The target was the Ricin B lectin domain-containing protein from Agaricus bisporus.

Target sequence: MLFLNFFSSTLTTIFFGAILVQAQDLAAGRYRIFNGDRSARSFPIEQPEFDAPITMSNQFADVFEQWNVTPDGNGAYLIQNVGGSARAFADPTLNTEVHAILEKQTSWLIENKGSNAPGEIKIPFQDLLWTITPGNGGDDTITLKGSDGSAVQRFVFQPVA

Starting binder: MSELAKKVFKQIKLLAKYIEEKISNVDLGSAVWVIRRLIKALGKSDDKNDKKLAKKLKKEFDPIVEEAEDAKEFAKMIIKLVKKLE

A model of the two together, with the target as the first chain:
Amino acid sequence: MLFLNFFSSTLTTIFFGAILVQAQDLAAGRYRIFNGDRSARSFPIEQPEFDAPITMSNQFADVFEQWNVTPDGNGAYLIQNVGGSARAFADPTLNTEVHAILEKQTSWLIENKGSNAPGEIKIPFQDLLWTITPGNGGDDTITLKGSDGSAVQRFVFQPVA
Amino acid sequence: MSELAKKVFKQIKLLAKYIEEKISNVDLGSAVWVIRRLIKALGKSDDKNDKKLAKKLKKEFDPIVEEAEDAKEFAKMIIKLVKKLE
Repeated sequence: MLFLNFFSSTLTTIFFGAILVQAQDLAAGRYRIFNGDRSARSFPIEQPEFDAPITMSNQFADVFEQWNVTPDGNGAYLIQNVGGSARAFADPTLNTEVHAILEKQTSWLIENKGSNAPGEIKIPFQDLLWTITPGNGGDDTITLKGSDGSAVQRFVFQPVA
Repeated sequence: MSELAKKVFKQIKLLAKYIEEKISNVDLGSAVWVIRRLIKALGKSDDKNDKKLAKKLKKEFDPIVEEAEDAKEFAKMIIKLVKKLE
């Protein structure tokens, strides 16, 4: 009777499959950052005194909707706009804006739930997530808010070849 | 003109060039956002001439926000404004 062998094989297969799906590190590289059909983009900034918004749109922006994502050495990532060279930055002690600036940066924790699954982008050790927020007369922007489970707090990193 | 004012005008020209080159489809609201923050940065200067220039720049920029029908027209209008005030 093969009942015991069937039971053991089934449990082993399910357990290994679940483990393999759950954990992925984001490789260093060039990405577009999506929520639905909209990608994150920014603007050219040449001076450290100035900043630009990070906005969400489905319009073509070439290198300005592309981001160099690199490990910071501590389990988080640096996110730098390819077109404008400015880096994603927030200082939540000042305000909740996530914006692009040349000589400052934030280390972002990226909690990707698998290669095609949306993940969260956040301040390490704080409940402060990238959240798509209505623009004031323009495209939606990114601000930091506490986790609320909503779709506007989830982002997909799509590699650029 | 101060170094800060030169930087502000250079950055406004850069934004305008970016829009005109059709590298990106930039909505008017986002472009307005950038320009208003640049004007604000100029207005926070300790230099009295910078403060006067920021006021004049804001006064002339606000009608452009209301008049421009698309980002390309907006870019042409702000280039003309910068050349007027430079």

All structures and effects described here were predicted by a structural model, and none was verified by measurement.

The first step applied K17E+S30A to the starting binder, the initial parent, and predicted binding moved sharply downward. Binder position 17, in helix 1, made no lasting contact as lysine or glutamate. In helix 2, A30 lay against target F43 as serine had, but without a hydroxyl. Elsewhere, binder N25 let go of target Q59, and binder A41 of target F50, suggesting an indirect cost. Neither edit was kept.

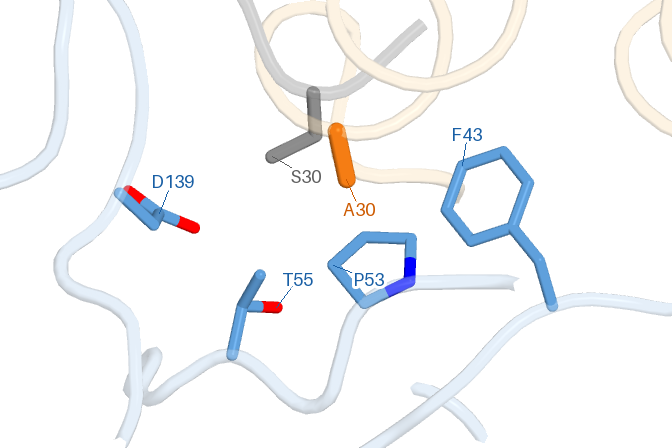
S30A is shown with the old side chain in gray, the new one in orange, and target F43, P53, T55 and D139 in blue. Throughout, dashed lines are the polar contacts of just the one model drawn; the text counts only contacts that most of the models share.

S30A+A41K probably left the binder holding the target less tightly, and the parent stayed. In helix 2, K41 preserved alanine's contact with target F50 and added a hydrogen bond to the backbone of target E49. Binder D27 also gained contacts, but binder S24 and V26 left target A61 and F43, respectively. A new hydrogen bond did not guarantee a net gain.

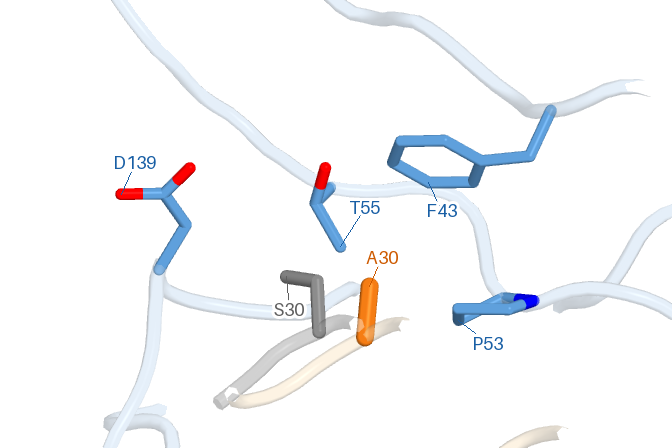
S30A is shown near target F43, P53, T55 and D139.

L14Y+A41L was flagged as probably far looser than the parent and was dropped. Both larger side chains kept their old partners: target P44 and E46 for binder position 14, and target F50 for position 41. The binder shifted, however, forming new contacts while losing its salt bridge to target E46 and its hydrogen bond to target Q59. The added bulk may have fitted the original placement poorly.

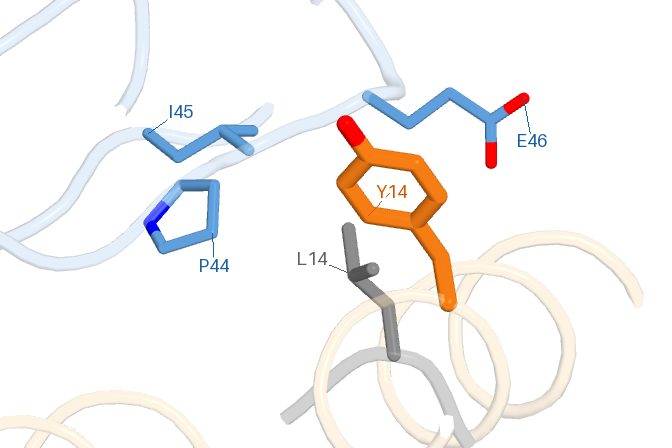
L14Y is shown beside target P44, I45 and E46.

Per the model, binding after V34R+R37H fell far below that of the parent, which was retained. Binder V34 had rested on target P53, while binder R37 formed salt bridges with target D51 and E97. The variant could not be placed reliably. Plausibly, arginine was too large and charged for the valine's site, or the shorter, mostly neutral histidine could not pair with the acids.

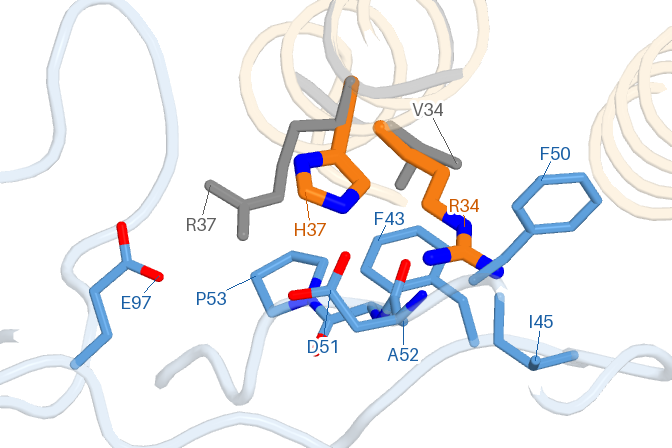
V34R+R37H is overlaid on the parent's pose, near target F43, D51, P53 and E97.

Q11S+S30P probably made binding much weaker and was discarded. In helix 1, Q11 had hydrogen-bonded to the backbone of target P44 and E46 while lying against I45 and F50. No dependable complex emerged for the variant. Serine may have been too short to reach that backbone, and proline may have distorted helix 2 beside target F43.

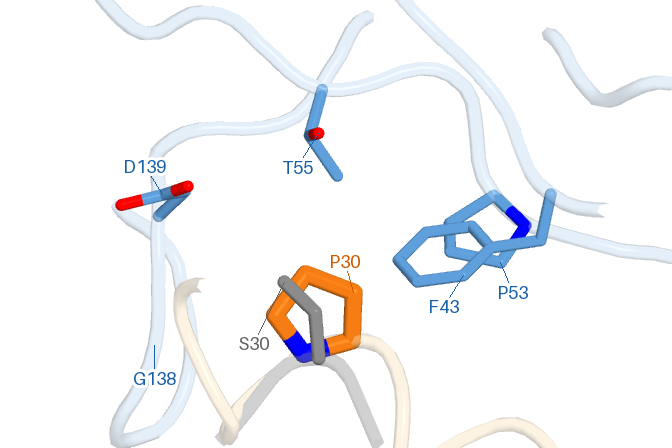
S30P is overlaid on the parent's pose, near target F43, G138 and D139.

K7F+Y18S registered as probably much looser than the parent and was also set aside. Binder K7 had lain along target Q47, E49 and F50, pairing its charge with E49, and binder Y18 had nestled against target F43, P44 and F64. The variant's position was uncertain, but losing either the charge or the broad ring could have hurt.

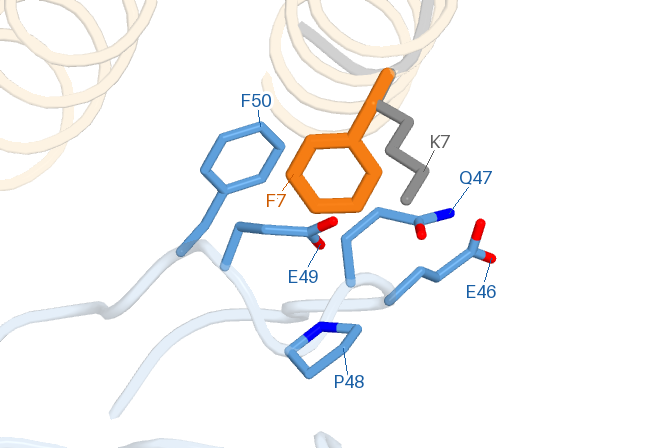
K7F is overlaid on the parent's pose, near target Q47, E49 and F50.

After Y18V+N25A, modelled binding moved neither clearly up nor down, so the parent stood. Of tyrosine's partners, binder V18 kept only target P44. Binder A25 gave up asparagine's hydrogen bonds to target Q59 and F60 and touched F64 instead. Meanwhile, binder S24 gained a backbone hydrogen bond to target R41 and contact with Q59, which may have offset the losses.

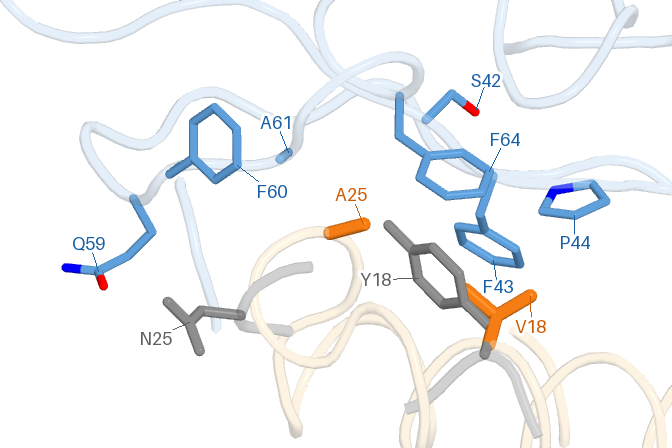
Y18V+N25A is shown with target F43, P44, Q59, F60 and F64.

K10L+Q11H probably left the binder gripping far less tightly and was not kept. The model found no trustworthy arrangement for it. Leucine could not reproduce the salt bridge from binder K10 to target E46, and a rigid histidine ring may have been unable to meet the target backbone as binder Q11 had.

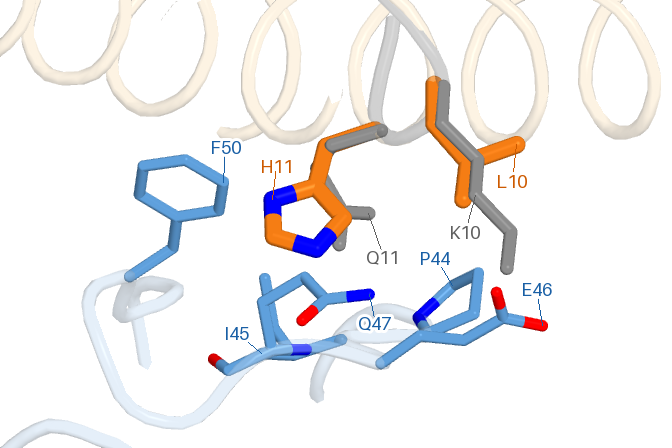
K10L+Q11H is overlaid on the parent's pose, near target P44, I45, E46 and F50.

L14A+K22Y was flagged as probably tighter, and it became the new parent. In helix 1, K22 had lacked a stable partner, whereas Y22 spread over target F60, A61, D62 and F64. Binder A14 kept target E46 but no longer reached P44, and polar links from binder K10 and N25 were lost. Covering a partly aromatic patch with a ring plausibly outweighed this, although neither edit was tested alone.

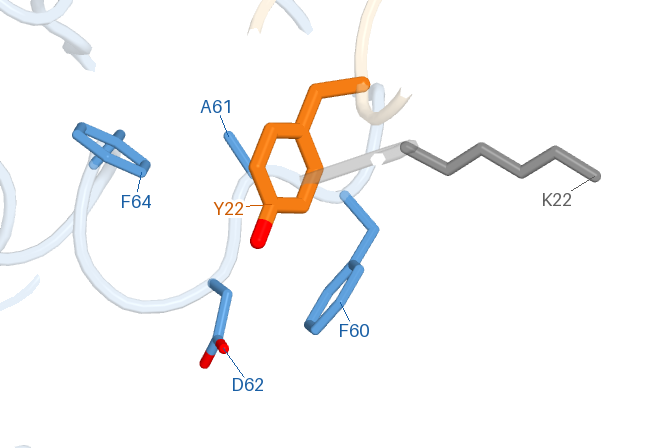
K22Y is shown with target F60, A61, D62 and F64, the old binder overlaid on the new pose.

Per the model, I23L+D27S moved binding upward, and both edits were carried forward. In the binder's loop, position 23 went from grazing target Q59 to grazing target F43. Binder D27 had rested against target G138, whereas S27 hydrogen-bonded to target D139. The two aspartates had sat close together in the starting complex, so a neutral hydroxyl may have suited this acidic spot better.

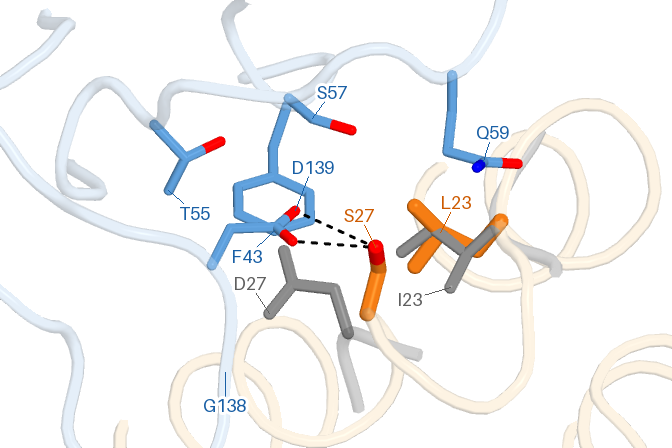
I23L+D27S is shown with target F43, Q59, G138 and D139.

Y18F+S30A probably weakened binding greatly, leaving the parent unchanged. Each edit removed a hydroxyl. Binder F18 kept tyrosine's contacts with target F43, P44 and F64. Binder A30 still touched target F43 but lost the hydrogen bond that S30 made, in this parent, to the backbone of target D139. That was the more visible explanation, though a cost at position 18 could not be excluded.

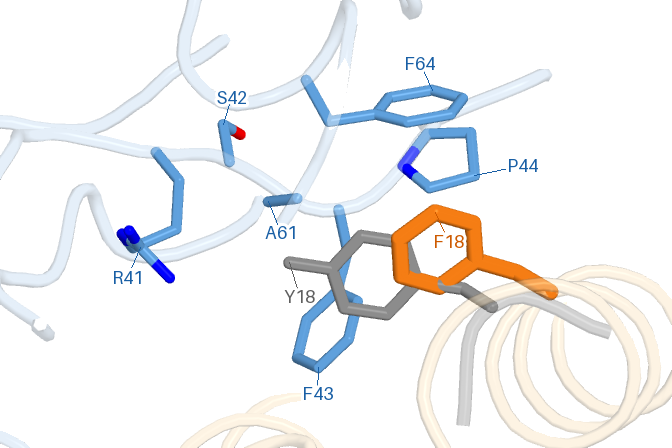
Y18F is shown beside target F43, P44 and F64.

Q11E+V34N came out as probably far looser than the parent and was dropped. Binder E11 still made hydrogen bonds, but lost the one to the backbone of target P44, presumably because glutamate lacked the amide's donor. Polar N34 traded valine's contacts with target F43 and A52 for P53. Binder Y22 also lost much of its patch, so several changes may have contributed.

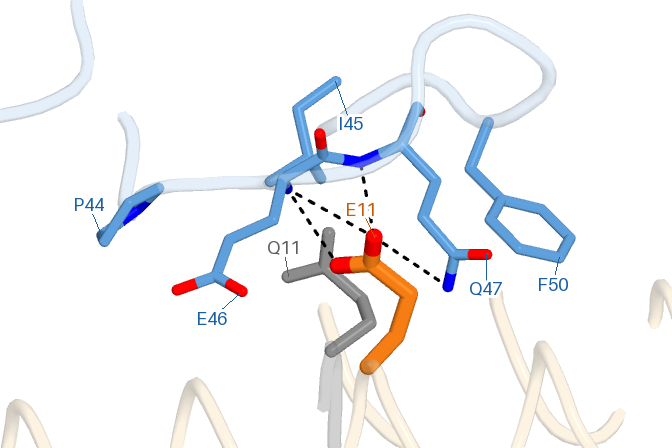
Q11E is shown with target P44, I45, E46, Q47 and F50.

With Q11D+G29S, computed binding moved steeply downward, and the parent remained. The shorter D11 lost glutamine's hydrogen bonds to the target backbone, touched target Q47, and put a negative charge near target E46. Binder position 29 only brushed the target around G138, whether as glycine or serine, which made position 11 the likelier cause.

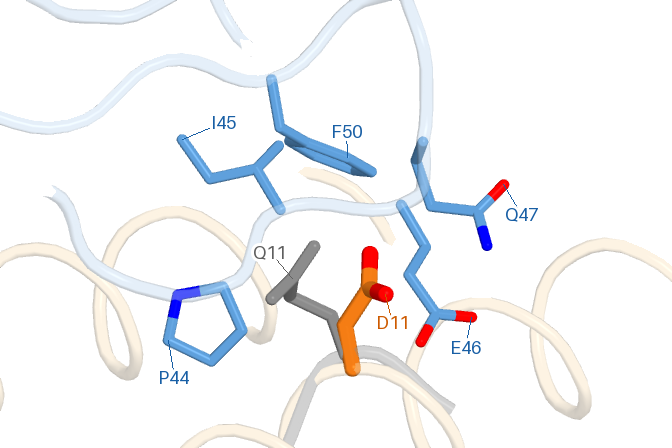
Q11D is shown with target P44, I45, E46, Q47 and F50.

W33N+L38I probably left the binder holding the target more tightly, and this variant became the parent. In helix 2, W33 had leaned on target P53, whereas N33 hydrogen-bonded to the backbone of target N136. Binder I38 stayed against target F50 as leucine had, and binder L4 and S24 gained contacts. A small polar residue may have suited the nearby target loop, but the two edits' contributions could not be separated.

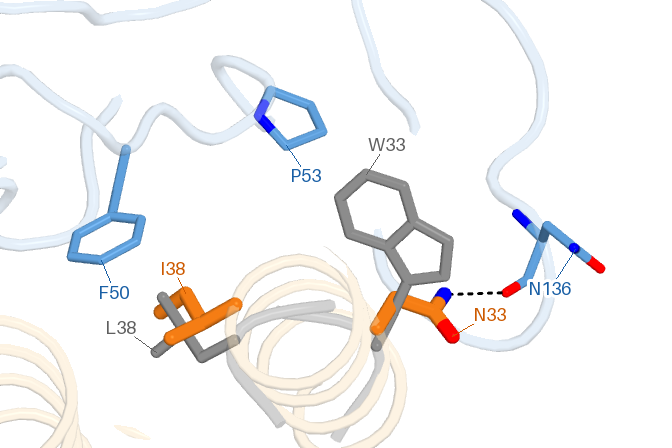
W33N+L38I is shown with target F50, P53 and N136.

K7I+Y18V was flagged as probably looser than the parent and was not adopted. Binder I7 gained contact with target F50 but forfeited lysine's salt bridge to E49. Binder V18 no longer reached target F43, and binder Y22 slipped off target F60 and A61. Y18V had been tolerated alongside N25A, so the lost charge was a reasonable suspect, though the parent had also changed since then.

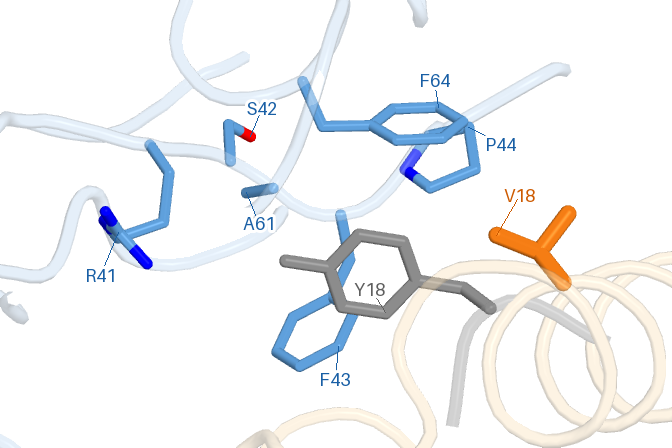
Y18V is shown beside target F43, P44 and F64.

Per the model, binding after A14Y+V34W dropped a long way, and the parent was kept. Binder Y14 added target P44 to alanine's contact with E46, while binder W34 held target F43 but lost A52. Binder S27 lost its hydrogen bond to target D139, and binder S30 left target F43. The larger rings may have pushed that part of helix 2 away.

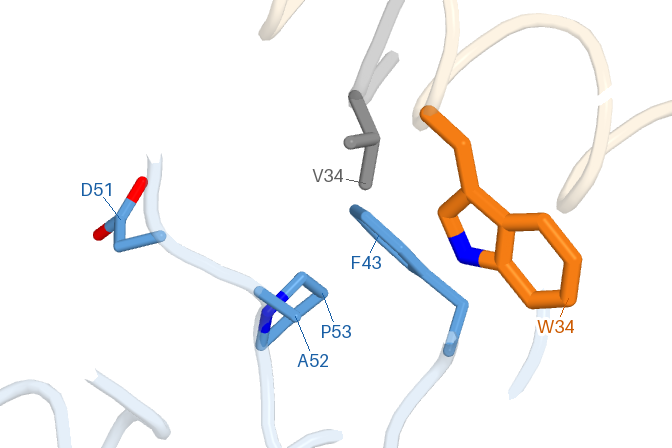
V34W is shown with target F43, D51, A52 and P53.

The best design overall carried L14A+K22Y+I23L+D27S+W33N+L38I. It was predicted to bind far better than the starting binder, with a confidently modelled interface.

Final binder: MSELAKKVFKQIKALAKYIEEYLSNVSLGSAVNVIRRIIKALGKSDDKNDKKLAKKLKKEFDPIVEEAEDAKEFAKMIIKLVKKLE

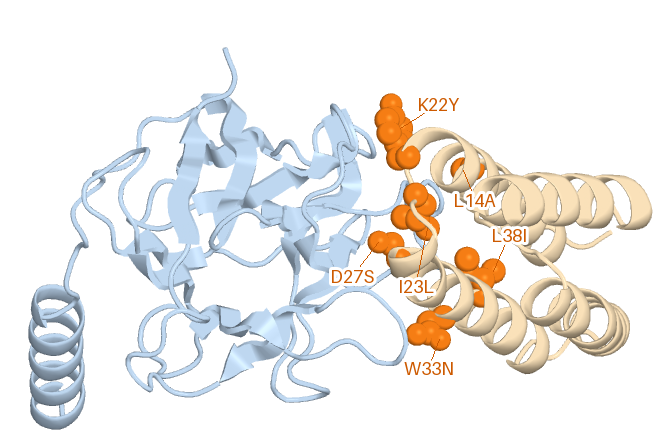
The whole final complex is shown with the target in pale blue, the binder in pale orange, and side chains that differ from the start as orange spheres.

Because edits came in pairs, preferences at single positions remained inferences. The predictions favored covering the target's phenylalanines with nonpolar or aromatic side chains: binder L4, V8 and I38 on target F50; binder L15, Y18, L23, A31 and V34 around target F43; and binder Y22 across target F60 and F64. They favored a long, neutral amide at binder position 11 to bond with the target backbone from P44 to Q47, and small, uncharged polar residues at binder positions 27, 30 and 33, facing the target loop from N136 to D139. Positive charges completed the interface, with binder K7 meeting target E49 and binder R37 meeting target D51 and E97.

The predictions disfavored every pair that replaced binder K7, Q11, S30, V34 or R37, put tyrosine at position 14, or enlarged A41. They also suggested avoiding acidic side chains at binder positions 11 and 27, where the target already carried negative charge.